Designing a small helical binder for a fungal cupin

The target is a cupin type-1 domain-containing protein from the saccharomyceta fungi. The site consists mostly of loops, with a few strand residues, and mixes charged and nonpolar side chains.

Target sequence: MASKQPTKQSVPLSIGKIDSYWSPKIIASLNDAYEIKISKFSGEFIWHSHPDTDELFYIIKGKVLIRLNEPGQNSGLEDVYLDEGDIFVVPKGVMHCPAVVDNDDGTGEAVVMLMEPTGVVNTGNRGFVQGRTNEVGDLRLT

Starting binder, 88 residues: GRRRRRRRRLKKMIESLKDNADYIFGKEDYSEEDKKKSAEKHLKQVFSLYGFGELEDFEEIKKELEKEFKDEKLKKIIIEVAEEILSQ

Co-folded model of the target and the binder:
Amino acid sequence: MASKQPTKQSVPLSIGKIDSYWSPKIIASLNDAYEIKISKFSGEFIWHSHPDTDELFYIIKGKVLIRLNEPGQNSGLEDVYLDEGDIFVVPKGVMHCPAVVDNDDGTGEAVVMLMEPTGVVNTGNRGFVQGRTNEVGDLRLT
Amino acid sequence: GRRRRRRRRLKKMIESLKDNADYIFGKEDYSEEDKKKSAEKHLKQVFSLYGFGELEDFEEIKKELEKEFKDEKLKKIIIEVAEEILSQ
Repeated sequence: MASKQPTKQSVPLSIGKIDSYWSPKIIASLNDAYEIKISKFSGEFIWHSHPDTDELFYIIKGKVLIRLNEPGQNSGLEDVYLDEGDIFVVPKGVMHCPAVVDNDDGTGEAVVMLMEPTGVVNTGNRGFVQGRTNEVGDLRLT
Repeated sequence: GRRRRRRRRLKKMIESLKDNADYIFGKEDYSEEDKKKSAEKHLKQVFSLYGFGELEDFEEIKKELEKEFKDEKLKKIIIEVAEEILSQ
């Protein structure tokens, strides 16, 4: 049997298929172990961690604040601003809260590529949070 | 307009506060003073993020909190801290 043709995924077209915030969508998989996802951000997410997995952020569009300086704890960590083209890894176990840095009109959004192991759910250690926890969709199947 | 965009930012900030309240205020060992400290740190960060910083902002924020945030004890703490921050 002939080998199945590998196919590309267009990041711009994939972005166009995303219709909600904080709802990561898979666009690629490596070694059946890691997923590359795209998500749209708006406003502020929730404070959470992923106990067993690192999470890579790559900023495609917009400006993101990764809050690390926890309100109720002294983590010793400072918040980090990410501009377009920046890569940042939140290490496993680190509490963080991603946010969009709003621009002039208060409707700012960011588009972020994520890389993390298969099976990670966006709300992490917080479990199910209504309005925030989303099943990970797969844009490769559409 | 400008008023709609500002209302949108205000609603985003309040919704974020509601969704994170259990993290900010919910720890069993928190004294009222600990809750105020946590609220102050959170509100300073999000006021900057959403573009609120003037004393004139306080009444609009208070009005939205009274409407949307239902835990009366925590709401009182949040309002008190917000006024302190914006009065500086």

The structures and binding effects here, however plausible, are computed rather than measured. Each candidate mutates the template, meaning the best design so far, and is compared with it.

Problem: Is Y23E with H42Q expected to keep, gain or lose binding?

Solution: It likely loses a great deal, with no reliable pose. The binder's Y23, in helix 1, lies against target W47, E70 and M95 and hydrogen-bonds to E70, while H42, in helix 2, touches target P71. Glutamate would replace an aromatic ring with a negative charge beside E70, a plausible culprit.

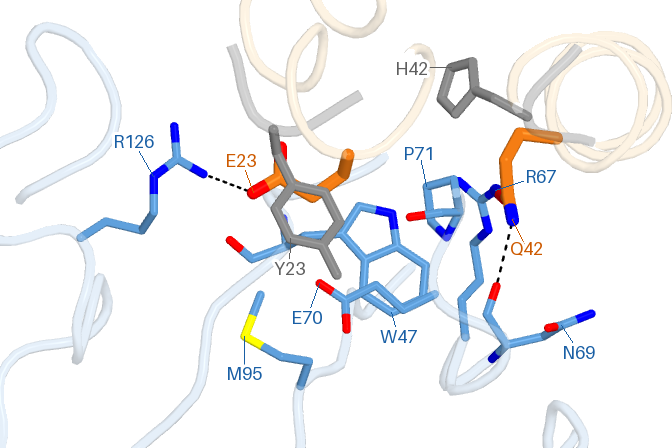
Y23E and H42Q near target W47, E70 and P71, with old side chains gray, new ones orange and target residues blue. In every panel, a dashed line is a polar contact in that particular model; the discussion ignores those that don't recur across predictions.

Problem: Up, down or flat: where do N20K and Q45K send binding?

Solution: Sharply down in the prediction, with no convincing pose. The binder's N20 hydrogen-bonds to the target backbone at F45 and W47, a fit that long lysine may not reproduce. The lysine replacing Q45 could also repel its neighbor, target R67.

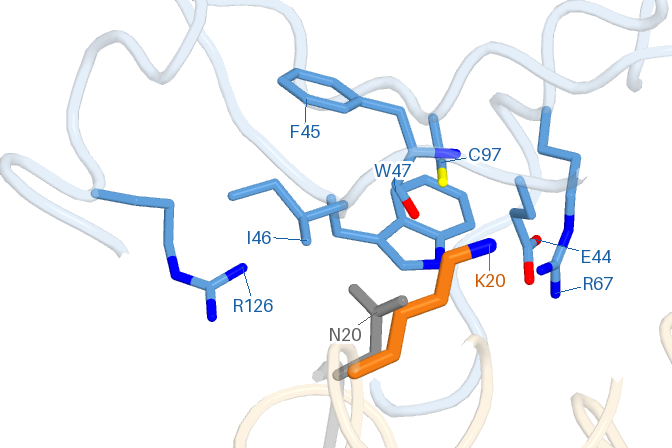
N20K laid onto the earlier pose, near target F45, I46 and W47.

Problem: After D19E, does the binder hold the target more or less avidly?

Solution: Less avidly, the model suggests. Glutamate keeps the salt bridge to target R132 and adds packing against target I46, but the binder's N20 loses its bond to the target's F45 backbone. The longer side chain may unsettle its neighbor.

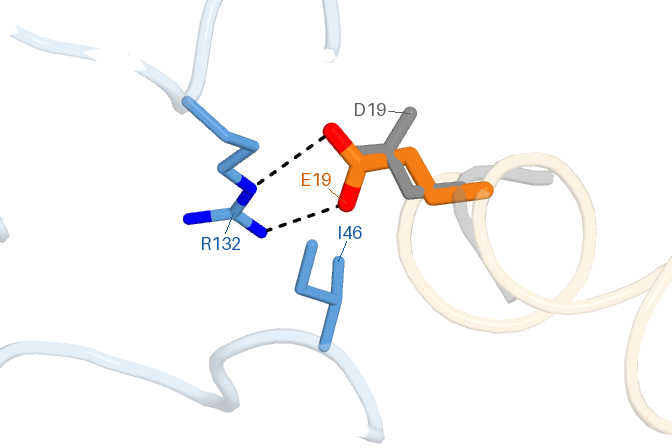
D19E beside target I46 and R132.

Problem: Do R9Y, K12H and Y30E damage the interface?

Solution: Yes, binding likely suffers badly, and no dependable pose emerges. In the template, R9 grazes the target, K12 hydrogen-bonds to target S42, and the loop residue Y30 bonds to target G72. The blame cannot be divided.

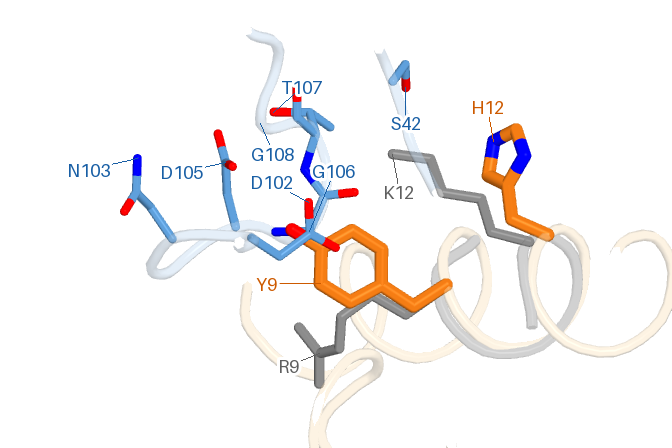
R9Y and K12H laid onto the earlier pose, near target S42, D102 and G106.

Problem: Is K12E with V46P harmful or helpful?

Solution: Very harmful, by prediction, leaving the pose uncertain. Glutamate reverses the binder's charge near acidic target loops. V46 hardly meets the target, but proline could kink helix 2.

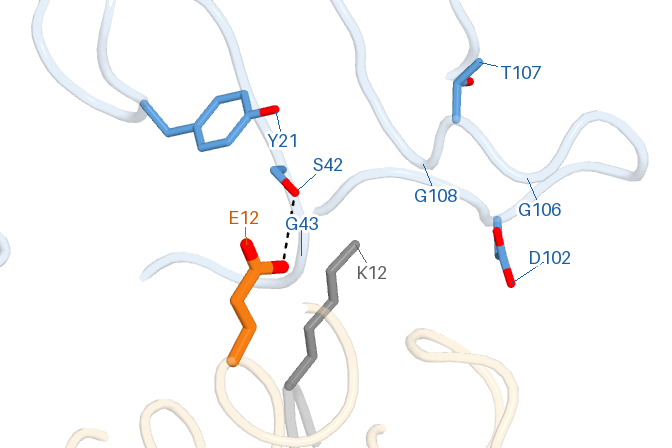
K12E near target S42 and D102.

Problem: Should N20I with K41I bind worse than the template?

Solution: Yes, it is predicted to be worse. The binder changes pose, with I20 against target P51 and N125, and I41 against target V121 and F128. Isoleucine side chains cannot make the hydrogen bonds that N20 offers the target backbone or K41 offers target N69, which may explain the move.

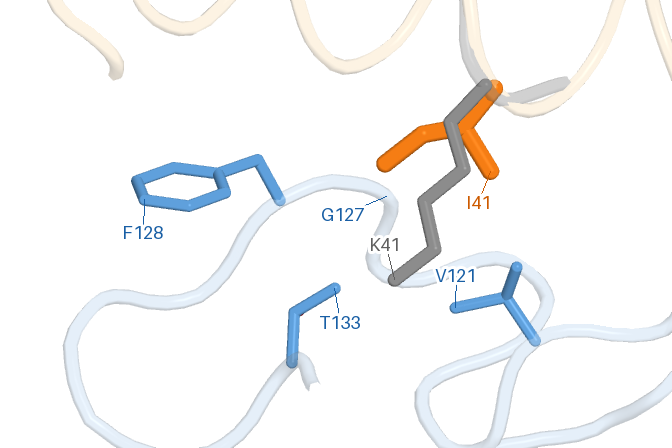
K41I near target V121 and F128, with the old binder laid onto the new pose.

Problem: Do K12R, S16H and Y50E keep, gain or lose binding?

Solution: A heavy loss is expected, without a trustworthy pose. Arginine preserves K12's charge, but the binder's S16 and Y50 both hydrogen-bond to target E44. Histidine could crowd that residue, and glutamate could repel it.

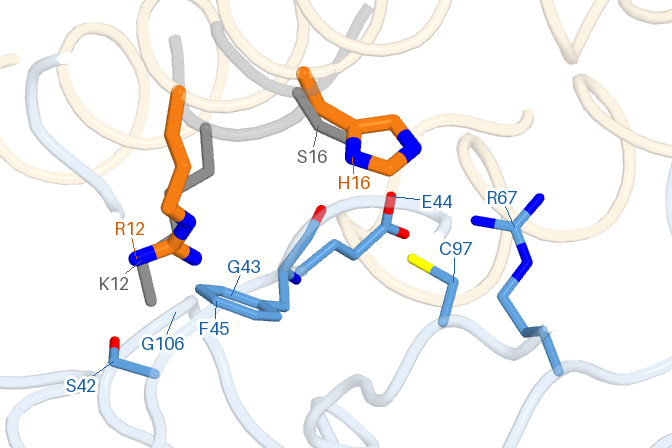
K12R and S16H near target S42 and E44.

Problem: Does R5H move binding up, down or nowhere?

Solution: The prediction is about flat. Histidine still rests against target D105 and adds a hydrogen bond to its backbone. Arginine's charge seems dispensable here.

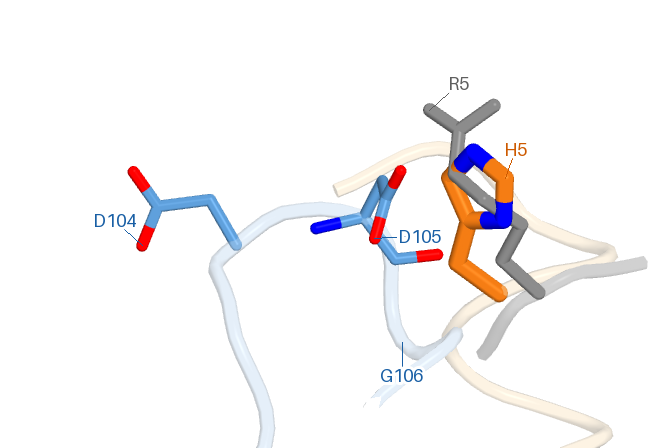
R5H beside target D105.

Problem: After D22E and S38Y, is binding more or less avid?

Solution: Neither, according to the model. The binder's E22 gives up the salt bridge to target R126, and Y38 trades serine's hydrogen bond for packing on target G72. Binder Y23 and I24 gain packing too, so gains and losses may cancel.

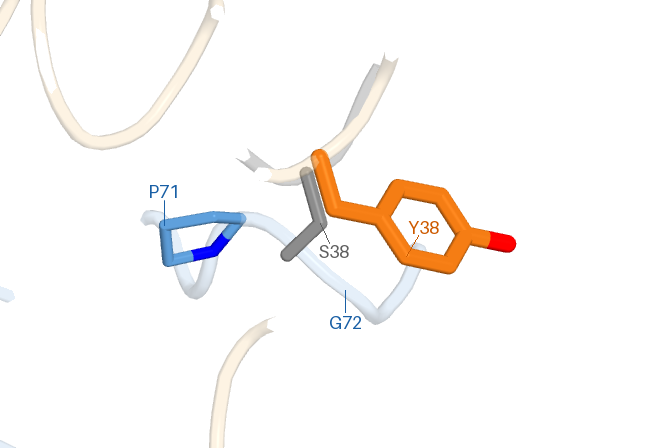
S38Y beside target P71 and G72.

Problem: Does S16N damage the interface?

Solution: Yes, binding likely suffers. Asparagine bonds to the target backbone at E44 and F45, but the binder's Y50 and N20 lose their bonds to those respective residues. The newcomer seems to compete with established partners.

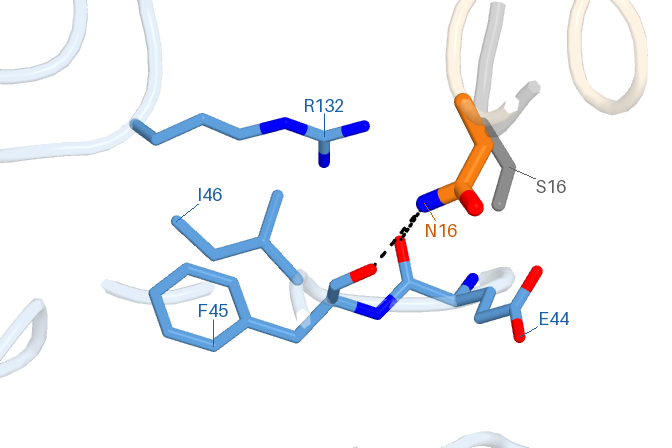
S16N beside target E44 and F45.

Problem: Are D22R, Y30F and S38N harmful or helpful?

Solution: The model finds them very harmful and settles on no clear pose. Arginine would face the like charge of target R126, while the other mutations alter both binder residues that hydrogen-bond to target G72. Either effect could matter.

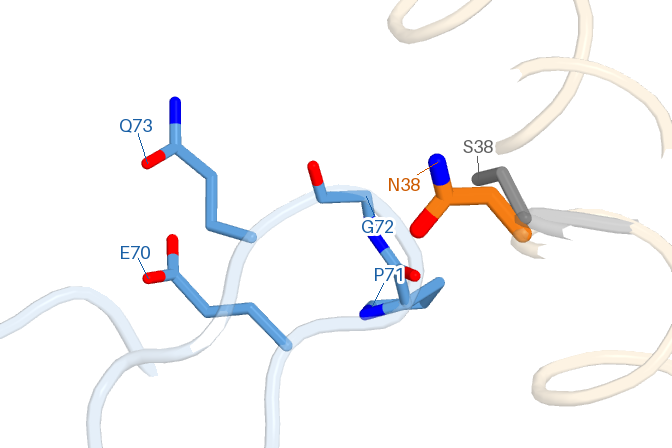
S38N laid onto the earlier pose, near target P71 and G72.

Problem: Should R5A with S38I bind worse than the template?

Solution: No, it should bind better, and it becomes the template. Alanine still touches target D105, and the binder's R8 now engages that loop. Isoleucine swaps a hydrogen bond for packing against target P71 and G72, a surface that plausibly suits a nonpolar side chain. Neither mutation is tested alone.

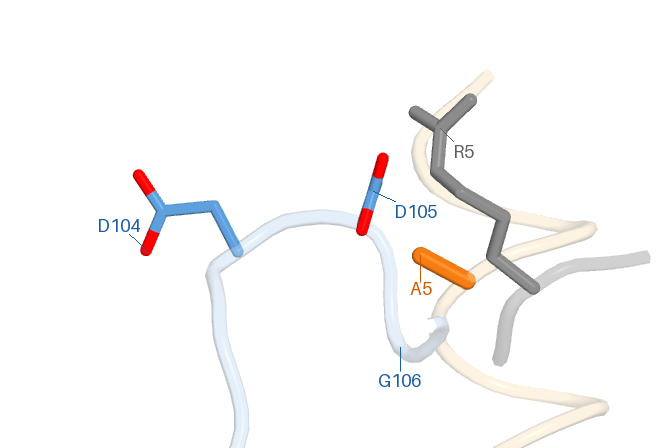
R5A beside target D105 and G106.

Problem: Will Q45I keep, gain or lose binding?

Solution: It likely gains, and is carried forward. Isoleucine forfeits the bond to the target's N69 backbone but stays against target R67, perhaps fitting its hydrocarbon stem. The binder's Y23 and K27 also pick up polar contacts with target E70.

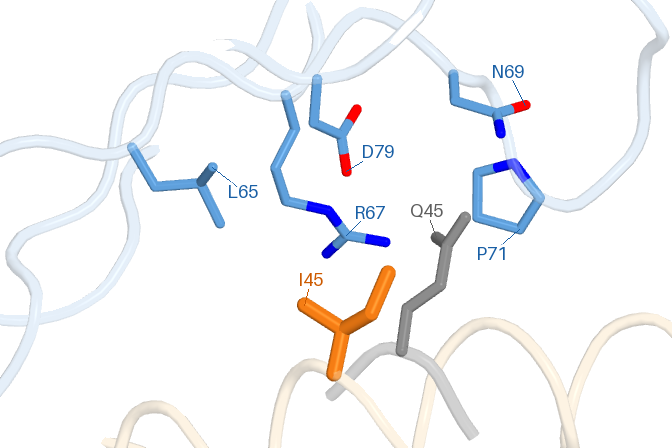
Q45I near target R67 and N69.

Problem: Up, down or flat for V46N?

Solution: Up, as computed, so it joins the template. Valine only brushes target E44 and R67, whereas asparagine hydrogen-bonds to E44. The amide appears to supply a missing polar partner.

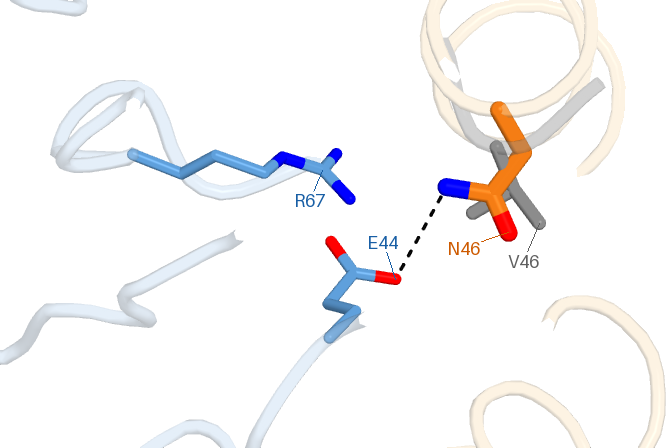
V46N beside target E44 and R67.

Problem: After R9K, D19A and I24L, is binding more or less avid?

Solution: More avid, the model indicates, and all three are kept. K9 retains the bond to the target's D104 backbone and adds packing there, while L24 preserves contact with target W47 and P71. A19 cannot form a salt bridge with target R132, but the binder's E15 takes over. The credit belongs to the set.

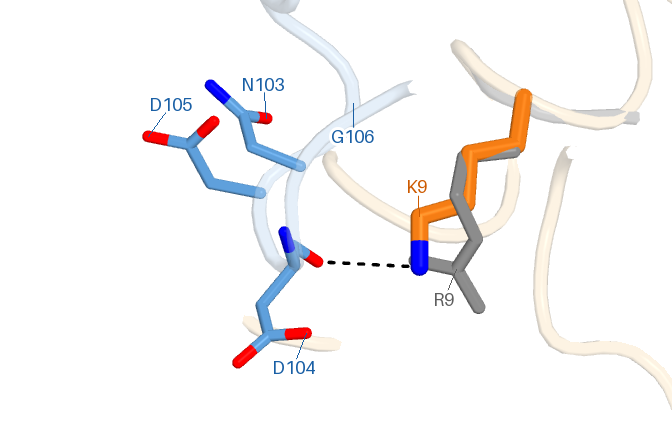
R9K beside target D104 and G106.

Problem: Do K9N and E15S damage the interface?

Solution: Yes, binding is expected to weaken. The shorter N9 loses the bond to target D104, and S15 reduces the salt bridge with target R132 to a hydrogen bond. Reach and charge may both count.

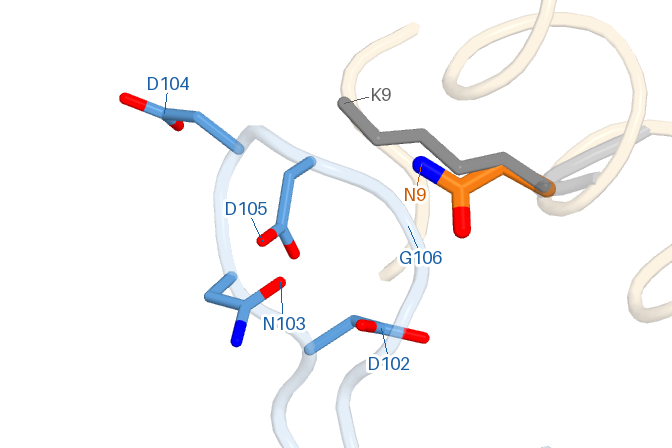
K9N near target D104 and G106.

Problem: Are K12E, L24S and K27R harmful or helpful?

Solution: Very harmful, in the prediction. The template's K12 now forms a salt bridge with target D102 and bonds to the backbone of target G106 and G108. Glutamate bonds only to target S42, and S24 largely loses contact with target W47 and P71. R27's new salt bridge to target E70 apparently cannot compensate.

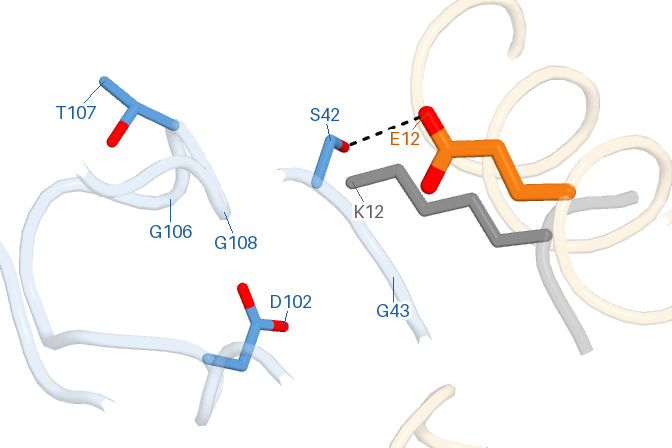
K12E near target S42, D102 and G108.

Problem: Should N20P with Y23L bind worse than the template?

Solution: Yes, it is predicted to be far worse, with no credible pose. Proline removes the binder's side-chain bonds to target F45 and W47 and may distort helix 1. Leucine lacks tyrosine's flat ring and its hydroxyl for target E70.

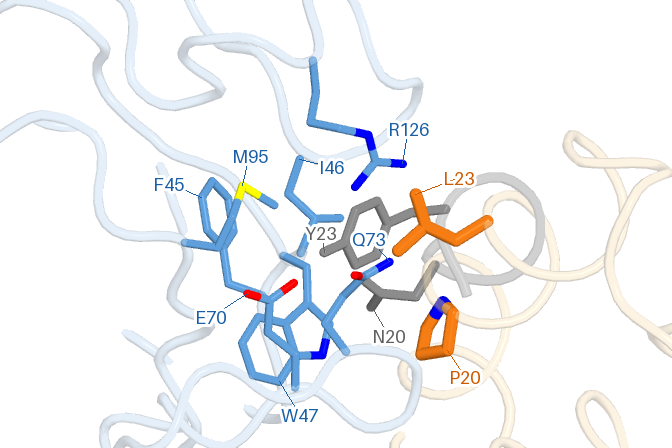
N20P and Y23L laid onto the earlier pose, near target F45, W47 and E70.

Problem: Does K27H keep, gain or lose binding?

Solution: It likely keeps it, and the template stands. This loop lysine only skims target Q73 and histidine makes no lasting contact, so little seems at stake.

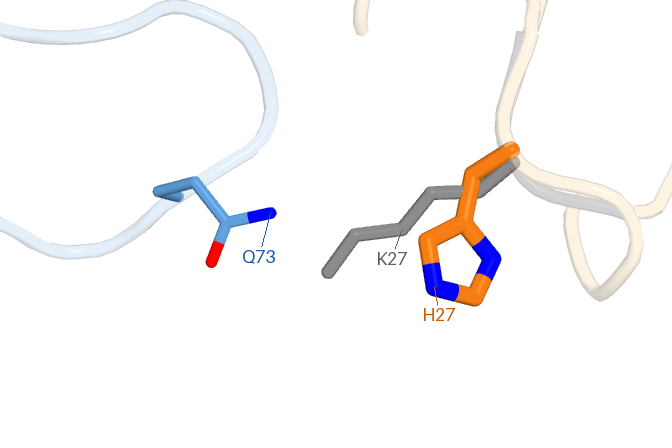
K27H near target Q73.

The best design carries R5A, R9K, D19A, I24L, S38I, Q45I and V46N. It is predicted to bind far better than the start, with a confidently modelled interface.

Final sequence: GRRRARRRKLKKMIESLKANADYLFGKEDYSEEDKKKIAEKHLKINFSLYGFGELEDFEEIKKELEKEFKDEKLKKIIIEVAEEILSQ

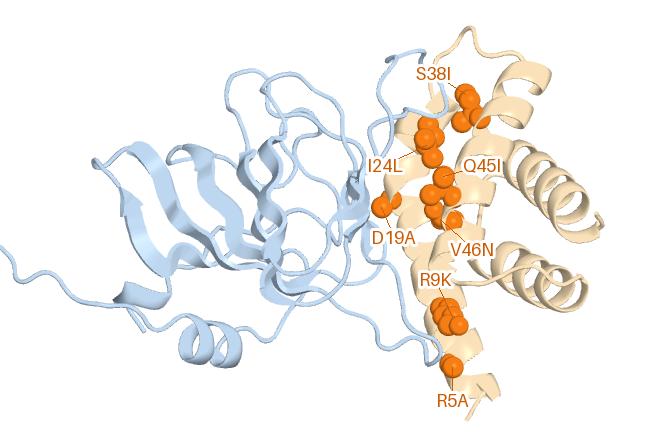
The final complex, with the target pale blue, the binder pale orange and mutated side chains as orange spheres.

What does this target want? On binder helix 1, the predictions favor asparagine at 20 for the target's F45 and W47 backbone, and tyrosine at 23 between target W47, M95 and E70. Every candidate changing either fares worse, though always with another mutation present. They also favor lysines at 9 and 12 for the acidic loop around target D102, glutamate at 15 for target R132, a small serine at 16, and a nonpolar side chain at 24.

On helix 2, they favor isoleucines at 38 and 45 against target P71 and R67 respectively, lysine at 41 for target N69, and asparagine at 46 for target E44. Binder positions 5 and 27 look more forgiving. The predictions argue against like charges facing each other, prolines within the helices, and larger side chains at 16 or 19 that may disturb N20.